The starting design is a nanobody set against the tRNA threonylcarbamoyladenosine biosynthesis protein TsaE. All structures and binding effects here are model predictions, so experiments could tell a different story.

Target: MGVQEQIVYIKNEHDTEEFGMKLASSLEPGDIVALIGDLGTGKTTLTKYIAKGLGVTENIDSPTFNIVKEHKSGIIPLFHFDVYRLSSGDELLDIGADEYFYSDGVCIIEWADIVADVVPEKAKVILIEYGEKQGERIYRCIF

Starting nanobody: QVQLQESGGGLVQPGGSLRLSCAASGTTFDLLNMGWYRQAPGKERELVASILLGKMKTYAESVEGRFTISRDNVKNTLYLQMNSLKPEDTAMYYCRDFLTSSWGQGTQVTVSS

Co-folded model of the target and the binder:
């Protein structure tokens, strides 16, 4: 009935890996993962482990200047967005992002709140917060 | 940098309604990733409602169907509409910006006959 928020406590990078691998195993063609978090919270690190879980073999770096990078080596095409340098969702649509959002691949969008108005409602949302201790994180998830 | 101030609490009879407001200031406002929490005496603070990306809303099971979270970008204000209030809704209510972990000071809601 109602959509429930899930809170995941992340103690270290190993927990990030476990979470990312588990999420990847549940992703299907057409899924979108929207990542929200301040600089340095670990959005790209989580993306690396999701990509690993999808079988992507190349290195994952955030495509801050290219906006989107395609990874087709895994079991599902992965489209990795970094919209940090954009001003609005209109700029994202201008580069044809809707073709990716409604494709048979998986999209991961870093800095998704910058383009919140164009993120499809079907997106799985993960907001990454700092935890209480150094190195800890809290993932606030709506799937 | 985000400063939050709640208002709209008060004393209300069971079955009544209140609308809480959370006014935000300090930065260019988009209240995209916000939550309402409450803390009753002797209990831990609990999430009551949240909104992510300005549109993905969730509610605690105990308030689903009775409470509605919303925001008004023009007024830089987050709302919690509370209907069909029960004595167990009595608590201090807080708004929170998830990205900055900023909290307001709280507004008291008391439901009693």
């Amino acid at each position: 009935m109602g959509v429930q928020e899930q809170i995941v406590y992340i103690k270290n990078e190993h927990d990030t890996e476990e979470f990312g691998m588990k999420l990847a195993s549940s992703l299907e063609p057409g899924d979108i993962v929207a990542l929200i978090g301040d600089l340095g919270t670990g959005k790209t690190t989580l993306t690396k482990y999701i990509a690993k879980g999808l079988g992507v073999t190349e290195n994952i770096d955030s495509p801050t200047f290219n906006i989107v990078k395609e990874h087709k080596s895994g079991i599902i095409p992965l489209f990795h967005f970094d919209v940090y340098r954009l001003s609005s969702g209109d700029e994202l649509l201008d580069i044809g992002a809707d073709e990716y959002f409604y494709s048979d691949g998986v999209c991961i969008i870093e800095w998704a709140d910058i383009v919140a108005d164009v993120v499809p409602e079907k997106a799985k949302v993960i907001l990454i917060e700092y935890g209480e201790k150094q190195g800890e994180r809290i993932y606030r998830c709506i799937f | 940098q985000v400063q939050l101030q709640e208002s709209g609490g008060g004393l209300v009879q069971p079955g009544g309604s209140l609308r809480l407001s959370c006014a935000a200031s300090g930065t260019t406002f988009d209240l995209l990733n916000m939550g309402w929490y409450r803390q009753a005496p002797g209990k831990e603070r609990e999430l009551v409602a949240s909104i992510l990306l300005g549109k993905m809303k969730t509610y605690a099971e105990s308030v689903e169907g009775r409470f509605t979270i919303s925001r008004d970008n023009v007024k830089n204000t987050l709302y919690l509409q509370m209907n069909s209030l029960k004595p167990e809704d009595t608590a201090m209510y807080y708004c929170r910006d998830f990205l900055t972990s900023s909290w307001g000071q709280g507004t008291q809601v008391t439901v009693s006959s």

Residues are numbered sequentially along each chain, without an antibody numbering scheme. The binder's CDR2 lies across target strands and a short helix, reaching the target's N-terminus. CDR1 meets the same helix and neighboring strands, while CDR3 sits by target Leu127, Glu129 and Arg140. All mutations are in the binder.

## Mutant 1: Leu53 to Val

Leu53, in CDR2, nestles among target Ile36, Ala112, Asp113, Ala116, Val119 and Val125. With valine, predicted binding is much weaker. No reliable pose emerges; the shorter side chain probably underfills this largely hydrophobic pocket.

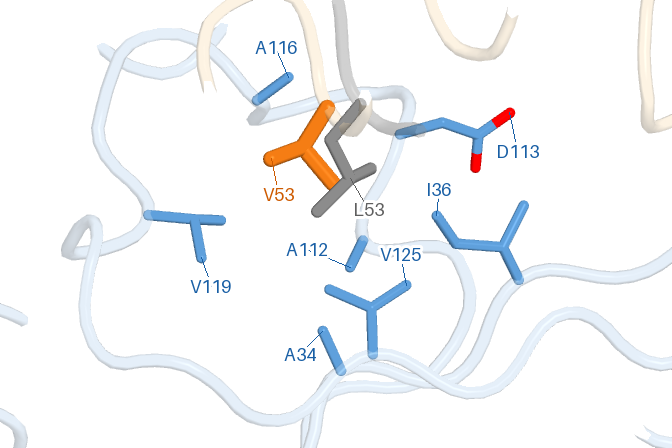
Leu53 to Val near target Ile36, Ala116 and Val125, with the old side chain gray, the new one orange and target residues blue. Only one of the repeated predictions is pictured each time, with dashes for its possible hydrogen bonds; the description keeps to bonds found in a majority of the models.

## Mutant 2: Asn33 to Ser

Asn33, in CDR1, rests against target Ile36 and Leu127. Serine is expected to reduce affinity sharply. The binder's placement becomes uncertain, perhaps because serine is too small to cover these side chains.

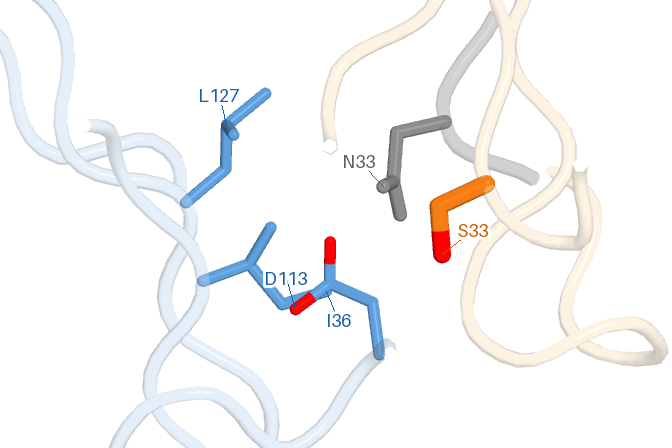
Asn33 to Ser beside target Ile36, Asp113 and Leu127.

## Mutant 3: Tyr59 to Arg, Arg96 to His

Tyr59, in CDR2, grazes target Val3 and Gln4. Arg96, in CDR3, forms a salt bridge with target Glu129, close to the like-charged target Arg140. The pair is computed to be unfavorable. Arg59 meets target Ile142, His96 hydrogen-bonds to Glu129, and CDR1 loses packing. Giving up the salt bridge may matter, but this mutant cannot separate the two mutations.

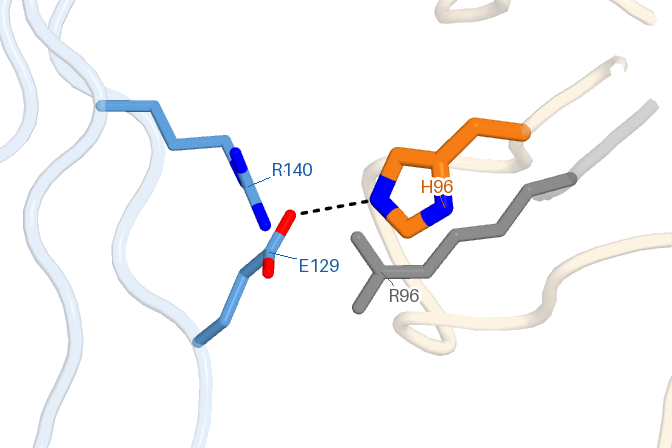
Arg96 to His with target Glu129 and Arg140.

## Mutant 4: Asn33 to Arg

Arginine replaces the compact amide lying on target Ile36 and Leu127. Predicted binding is far weaker, and the complex cannot be modelled with confidence. A long, charged side chain is probably hard to accommodate against this nonpolar surface.

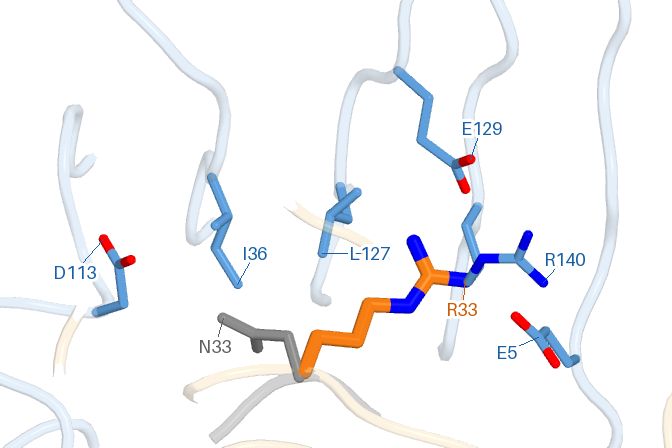
Asn33 to Arg, overlaid on the earlier pose, near target Ile36, Asp113 and Leu127.

## Mutant 5: Leu53 to Phe

A ring replaces the leucine lodged between target Ile36, Val125 and the helix. The change is computed to be strongly unfavorable, leaving no dependable pose. Since both smaller and larger hydrophobic residues fare poorly, the pocket seems to select for shape.

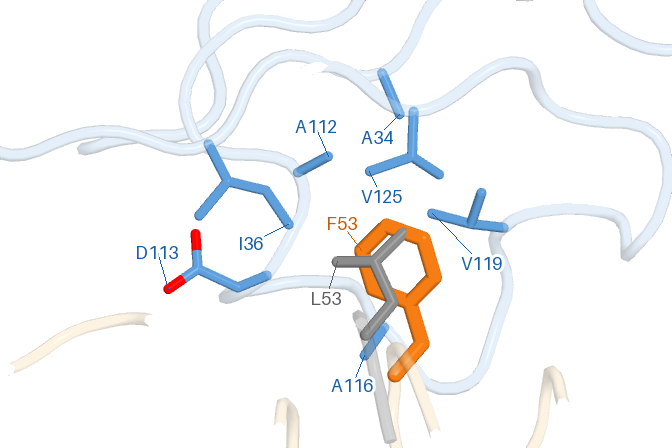
Leu53 to Phe among target Ile36, Ala112, Ala116 and Val125.

## Mutant 6: Phe29 to Ser, Phe98 to His

Phe29, in CDR1, has no lasting target contact; Phe98, in CDR3, lies against target Leu127 and Arg140. Predicted binding is stronger, and this becomes the best design so far. Ser29 stays off the target and His98 keeps both partners, while binder Leu99 leaves target Ile36 and Leu127. The contacts do not explain the gain, and neither mutation can be credited alone.

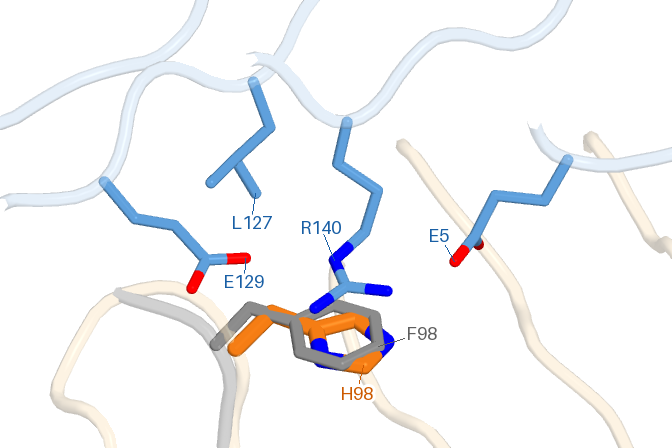
Phe98 to His beside target Leu127, Glu129 and Arg140.

## Mutant 7: Ser101 to Gln

Ser101, in CDR3, only brushes target Glu129. Glutamine is expected to enhance affinity and is carried forward with Ser29 and His98. It packs against target Glu129 and Tyr130 and hydrogen-bonds to the Tyr130 backbone. Its extra length likely brings an amide within reach of the strand.

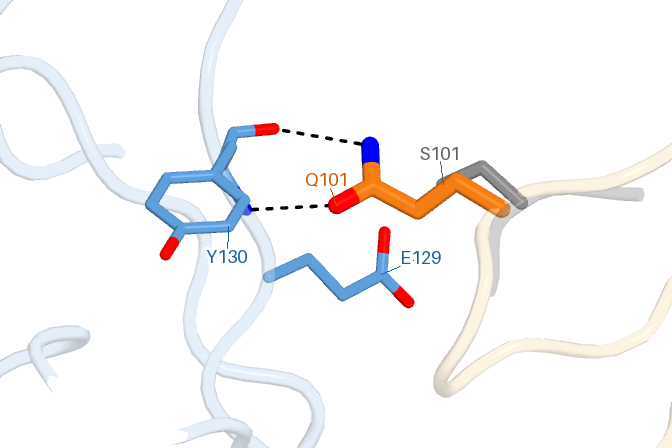
Ser101 to Gln beside target Glu129 and Tyr130.

## Mutant 8: Asn33 to Phe, Gln101 to Lys

Asn33 now contacts only target Leu127, and Gln101 holds target Glu129 and Tyr130. Against the best design so far, predicted binding is much weaker. No trustworthy pose results. Crowding by the ring or loss of the glutamine's hydrogen bond could each contribute.

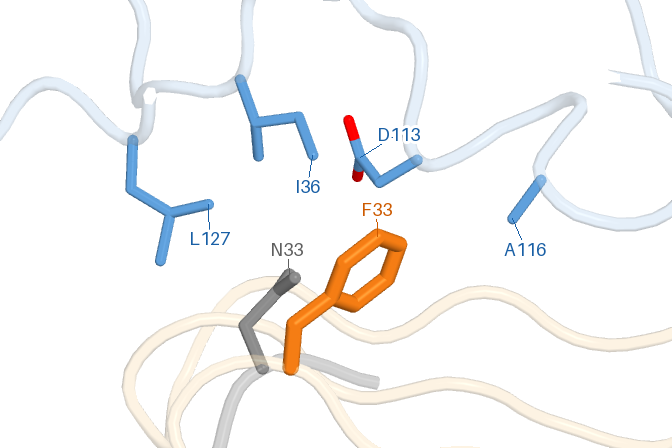
Asn33 to Phe near target Ile36, Ala116 and Leu127.

## Mutant 9: Thr58 to Glu

Thr58, in CDR2, touches target Val3, Gln4, Glu5 and Ile142. Glutamate is computed to be unfavorable. It keeps only Val3 and Ile142, possibly because the like-charged Glu5 repels it. Binder Ser50 loses its hydrogen bond to Glu5, and the framework's Tyr37 switches its own from target Arg140 to Glu5.

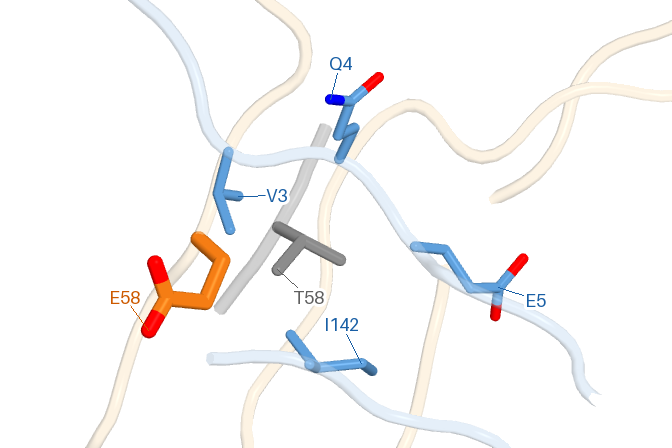
Thr58 to Glu with target Val3, Gln4, Glu5 and Ile142.

## Mutant 10: Leu32 to Tyr

Leu32, in CDR1, leans on Asp113 and Ala116 of the target helix. A large reduction in affinity is expected with tyrosine. The ring retains only Ala116, binder Tyr37 and Leu52 lose target Arg140, and binder Ser50 loses target Glu5. The added bulk may shift the whole binder.

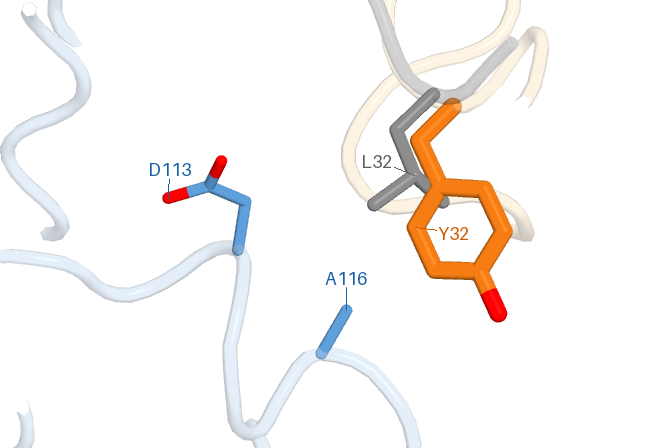
Leu32 to Tyr beside target Asp113 and Ala116.

## Mutant 11: Ser50 to Gly, Leu53 to His

Ser50, in CDR2, hydrogen-bonds to target Glu5, and Leu53 fills the pocket by the target helix. Together the mutations are computed to be highly unfavorable, and the pose is unresolved. A polar ring probably suits the pocket poorly, though glycine also removes a hydrogen-bonding hydroxyl.

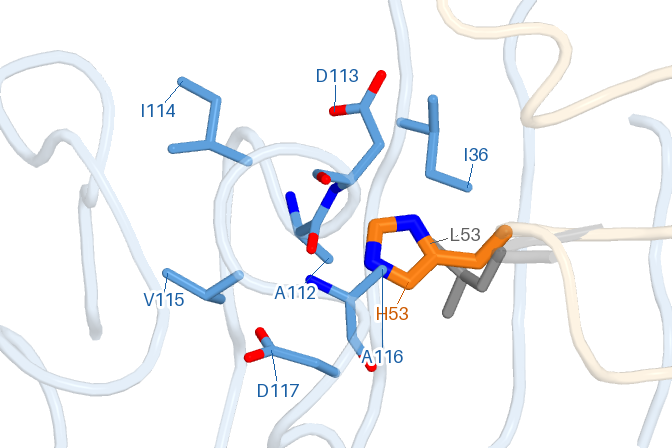
Leu53 to His, overlaid on the earlier pose, near target Ile36, Ala112 and Ala116.

## Mutant 12: Ser50 to Val, Leu99 to Lys

Ser50 offers its hydroxyl to target Glu5, while Leu99, in CDR3, rests on target Gly37. Predicted binding is weaker. Val50 packs against target Ile142 instead, and Lys99 finds no steady partner. Either lost contact could be responsible.

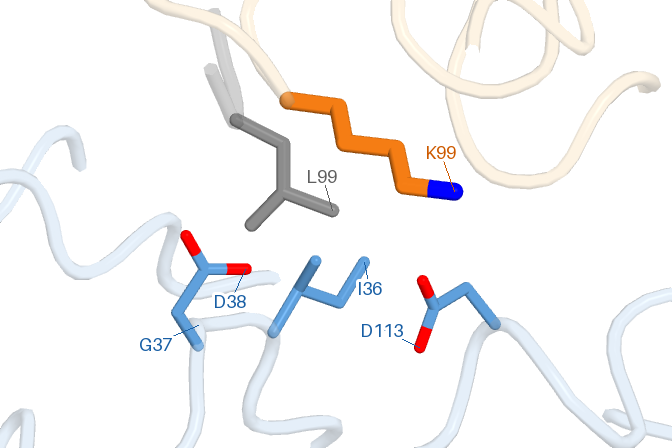
Leu99 to Lys near target Ile36, Gly37 and Asp38.

## Mutant 13: Tyr59 to Phe

Tyr59 makes only glancing contact with target Val3 and Gln4. Removing its hydroxyl leaves predicted binding essentially unchanged, and tyrosine stays. Phenylalanine skims the same residues, suggesting that the hydroxyl contributes little.

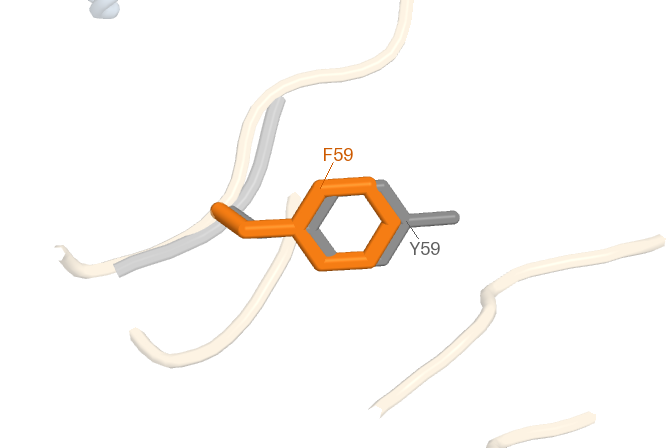
Tyr59 to Phe, with no target residue close enough to be drawn.

## Mutant 14: Asn33 to Val

A branched, nonpolar side chain replaces the amide on target Leu127. This is expected to reduce affinity. Valine keeps that contact, but binder Leu32 loses target Asp113 and binder Ser50 loses target Glu5. Asparagine's particular shape and polarity may help seat the surrounding residues.

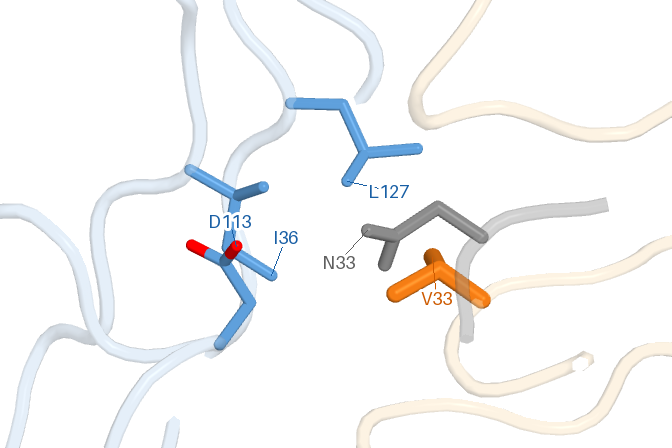
Asn33 to Val beside target Ile36, Asp113 and Leu127.

## Mutant 15: Asn33 to Lys, Gln101 to Arg

Both amides, Asn33 on target Leu127 and Gln101 on target Glu129 and Tyr130, become positively charged residues. Predicted binding is far weaker, with no convincing placement. Lys33 may repeat the difficulty of Arg33, although the effect of Arg101 is not isolated.

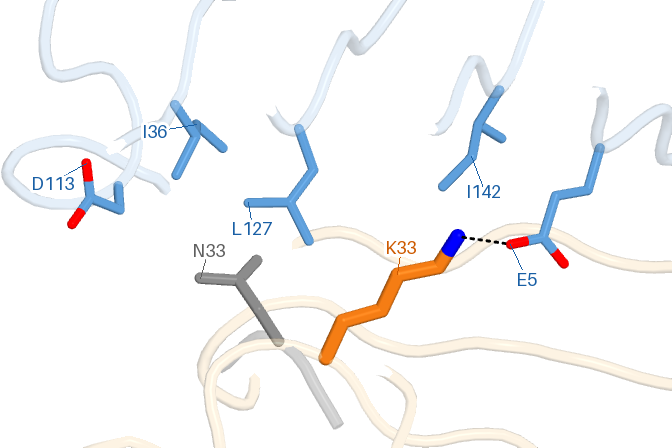
Asn33 to Lys near target Ile36, Asp113 and Leu127.

## Mutant 16: Arg96 to His

Arg96, paired with target Glu129 beside target Arg140, is now mutated alone. Histidine is computed to be unfavorable. It merely grazes Arg140, and binder Leu52 loses its contact there. Together with mutant 3, this suggests that the salt bridge outweighs the nearby repulsion.

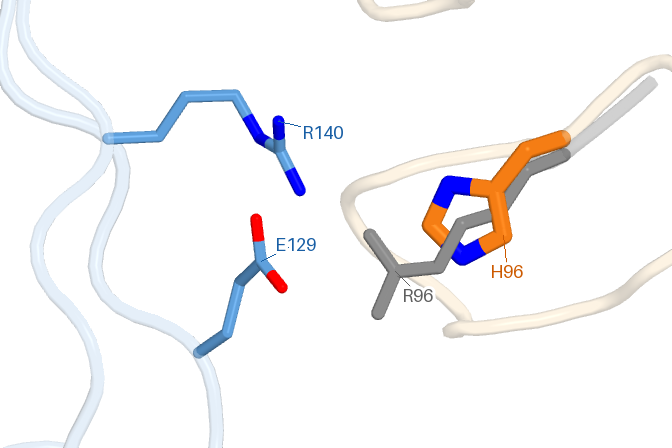
Arg96 to His beside target Glu129 and Arg140.

## What the target wants

The best design overall is mutant 7, carrying Phe29 to Ser, Phe98 to His and Ser101 to Gln. Its interface is confidently modelled, and its predicted binding is much stronger than that of the starting design.

Final nanobody: QVQLQESGGGLVQPGGSLRLSCAASGTTSDLLNMGWYRQAPGKERELVASILLGKMKTYAESVEGRFTISRDNVKNTLYLQMNSLKPEDTAMYYCRDHLTQSWGQGTQVTVSS

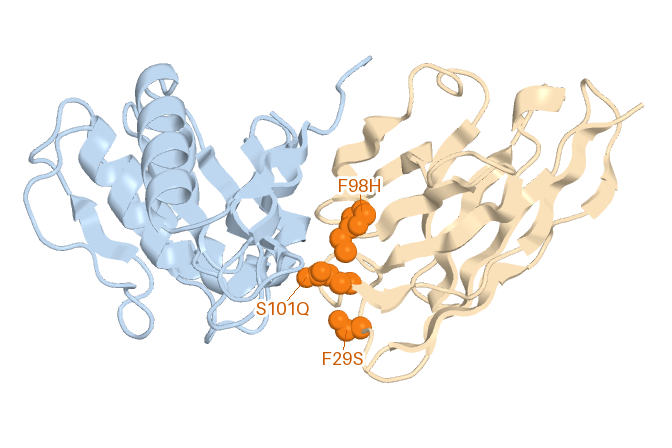
The final complex, with the target pale blue, the binder pale orange and the side chains that differ from the start as orange spheres.

The predictions favor a closely fitted nonpolar center: binder Leu53 in the pocket between target Ile36, Val125 and the helix, with binder Leu32 against that helix. Next to target Leu127, they favor the compact, neutral Asn33 over every replacement tried.

Around this center, they favor polar side chains that reach a partner: binder Arg96 for target Glu129, and binder Gln101 for the target Tyr130 backbone. Near target Glu5, the favored design keeps the small hydroxyl residues Ser50 and Thr58. Binder Ser29 and His98 are supported only as a pair, and position 59 accepts either tyrosine or phenylalanine.

The changes to avoid, by these predictions, are aromatic bulk at binder positions 32 and 53, a shorter side chain at 53, a tiny or long charged one at 33, an acid at 58, and histidine at 96.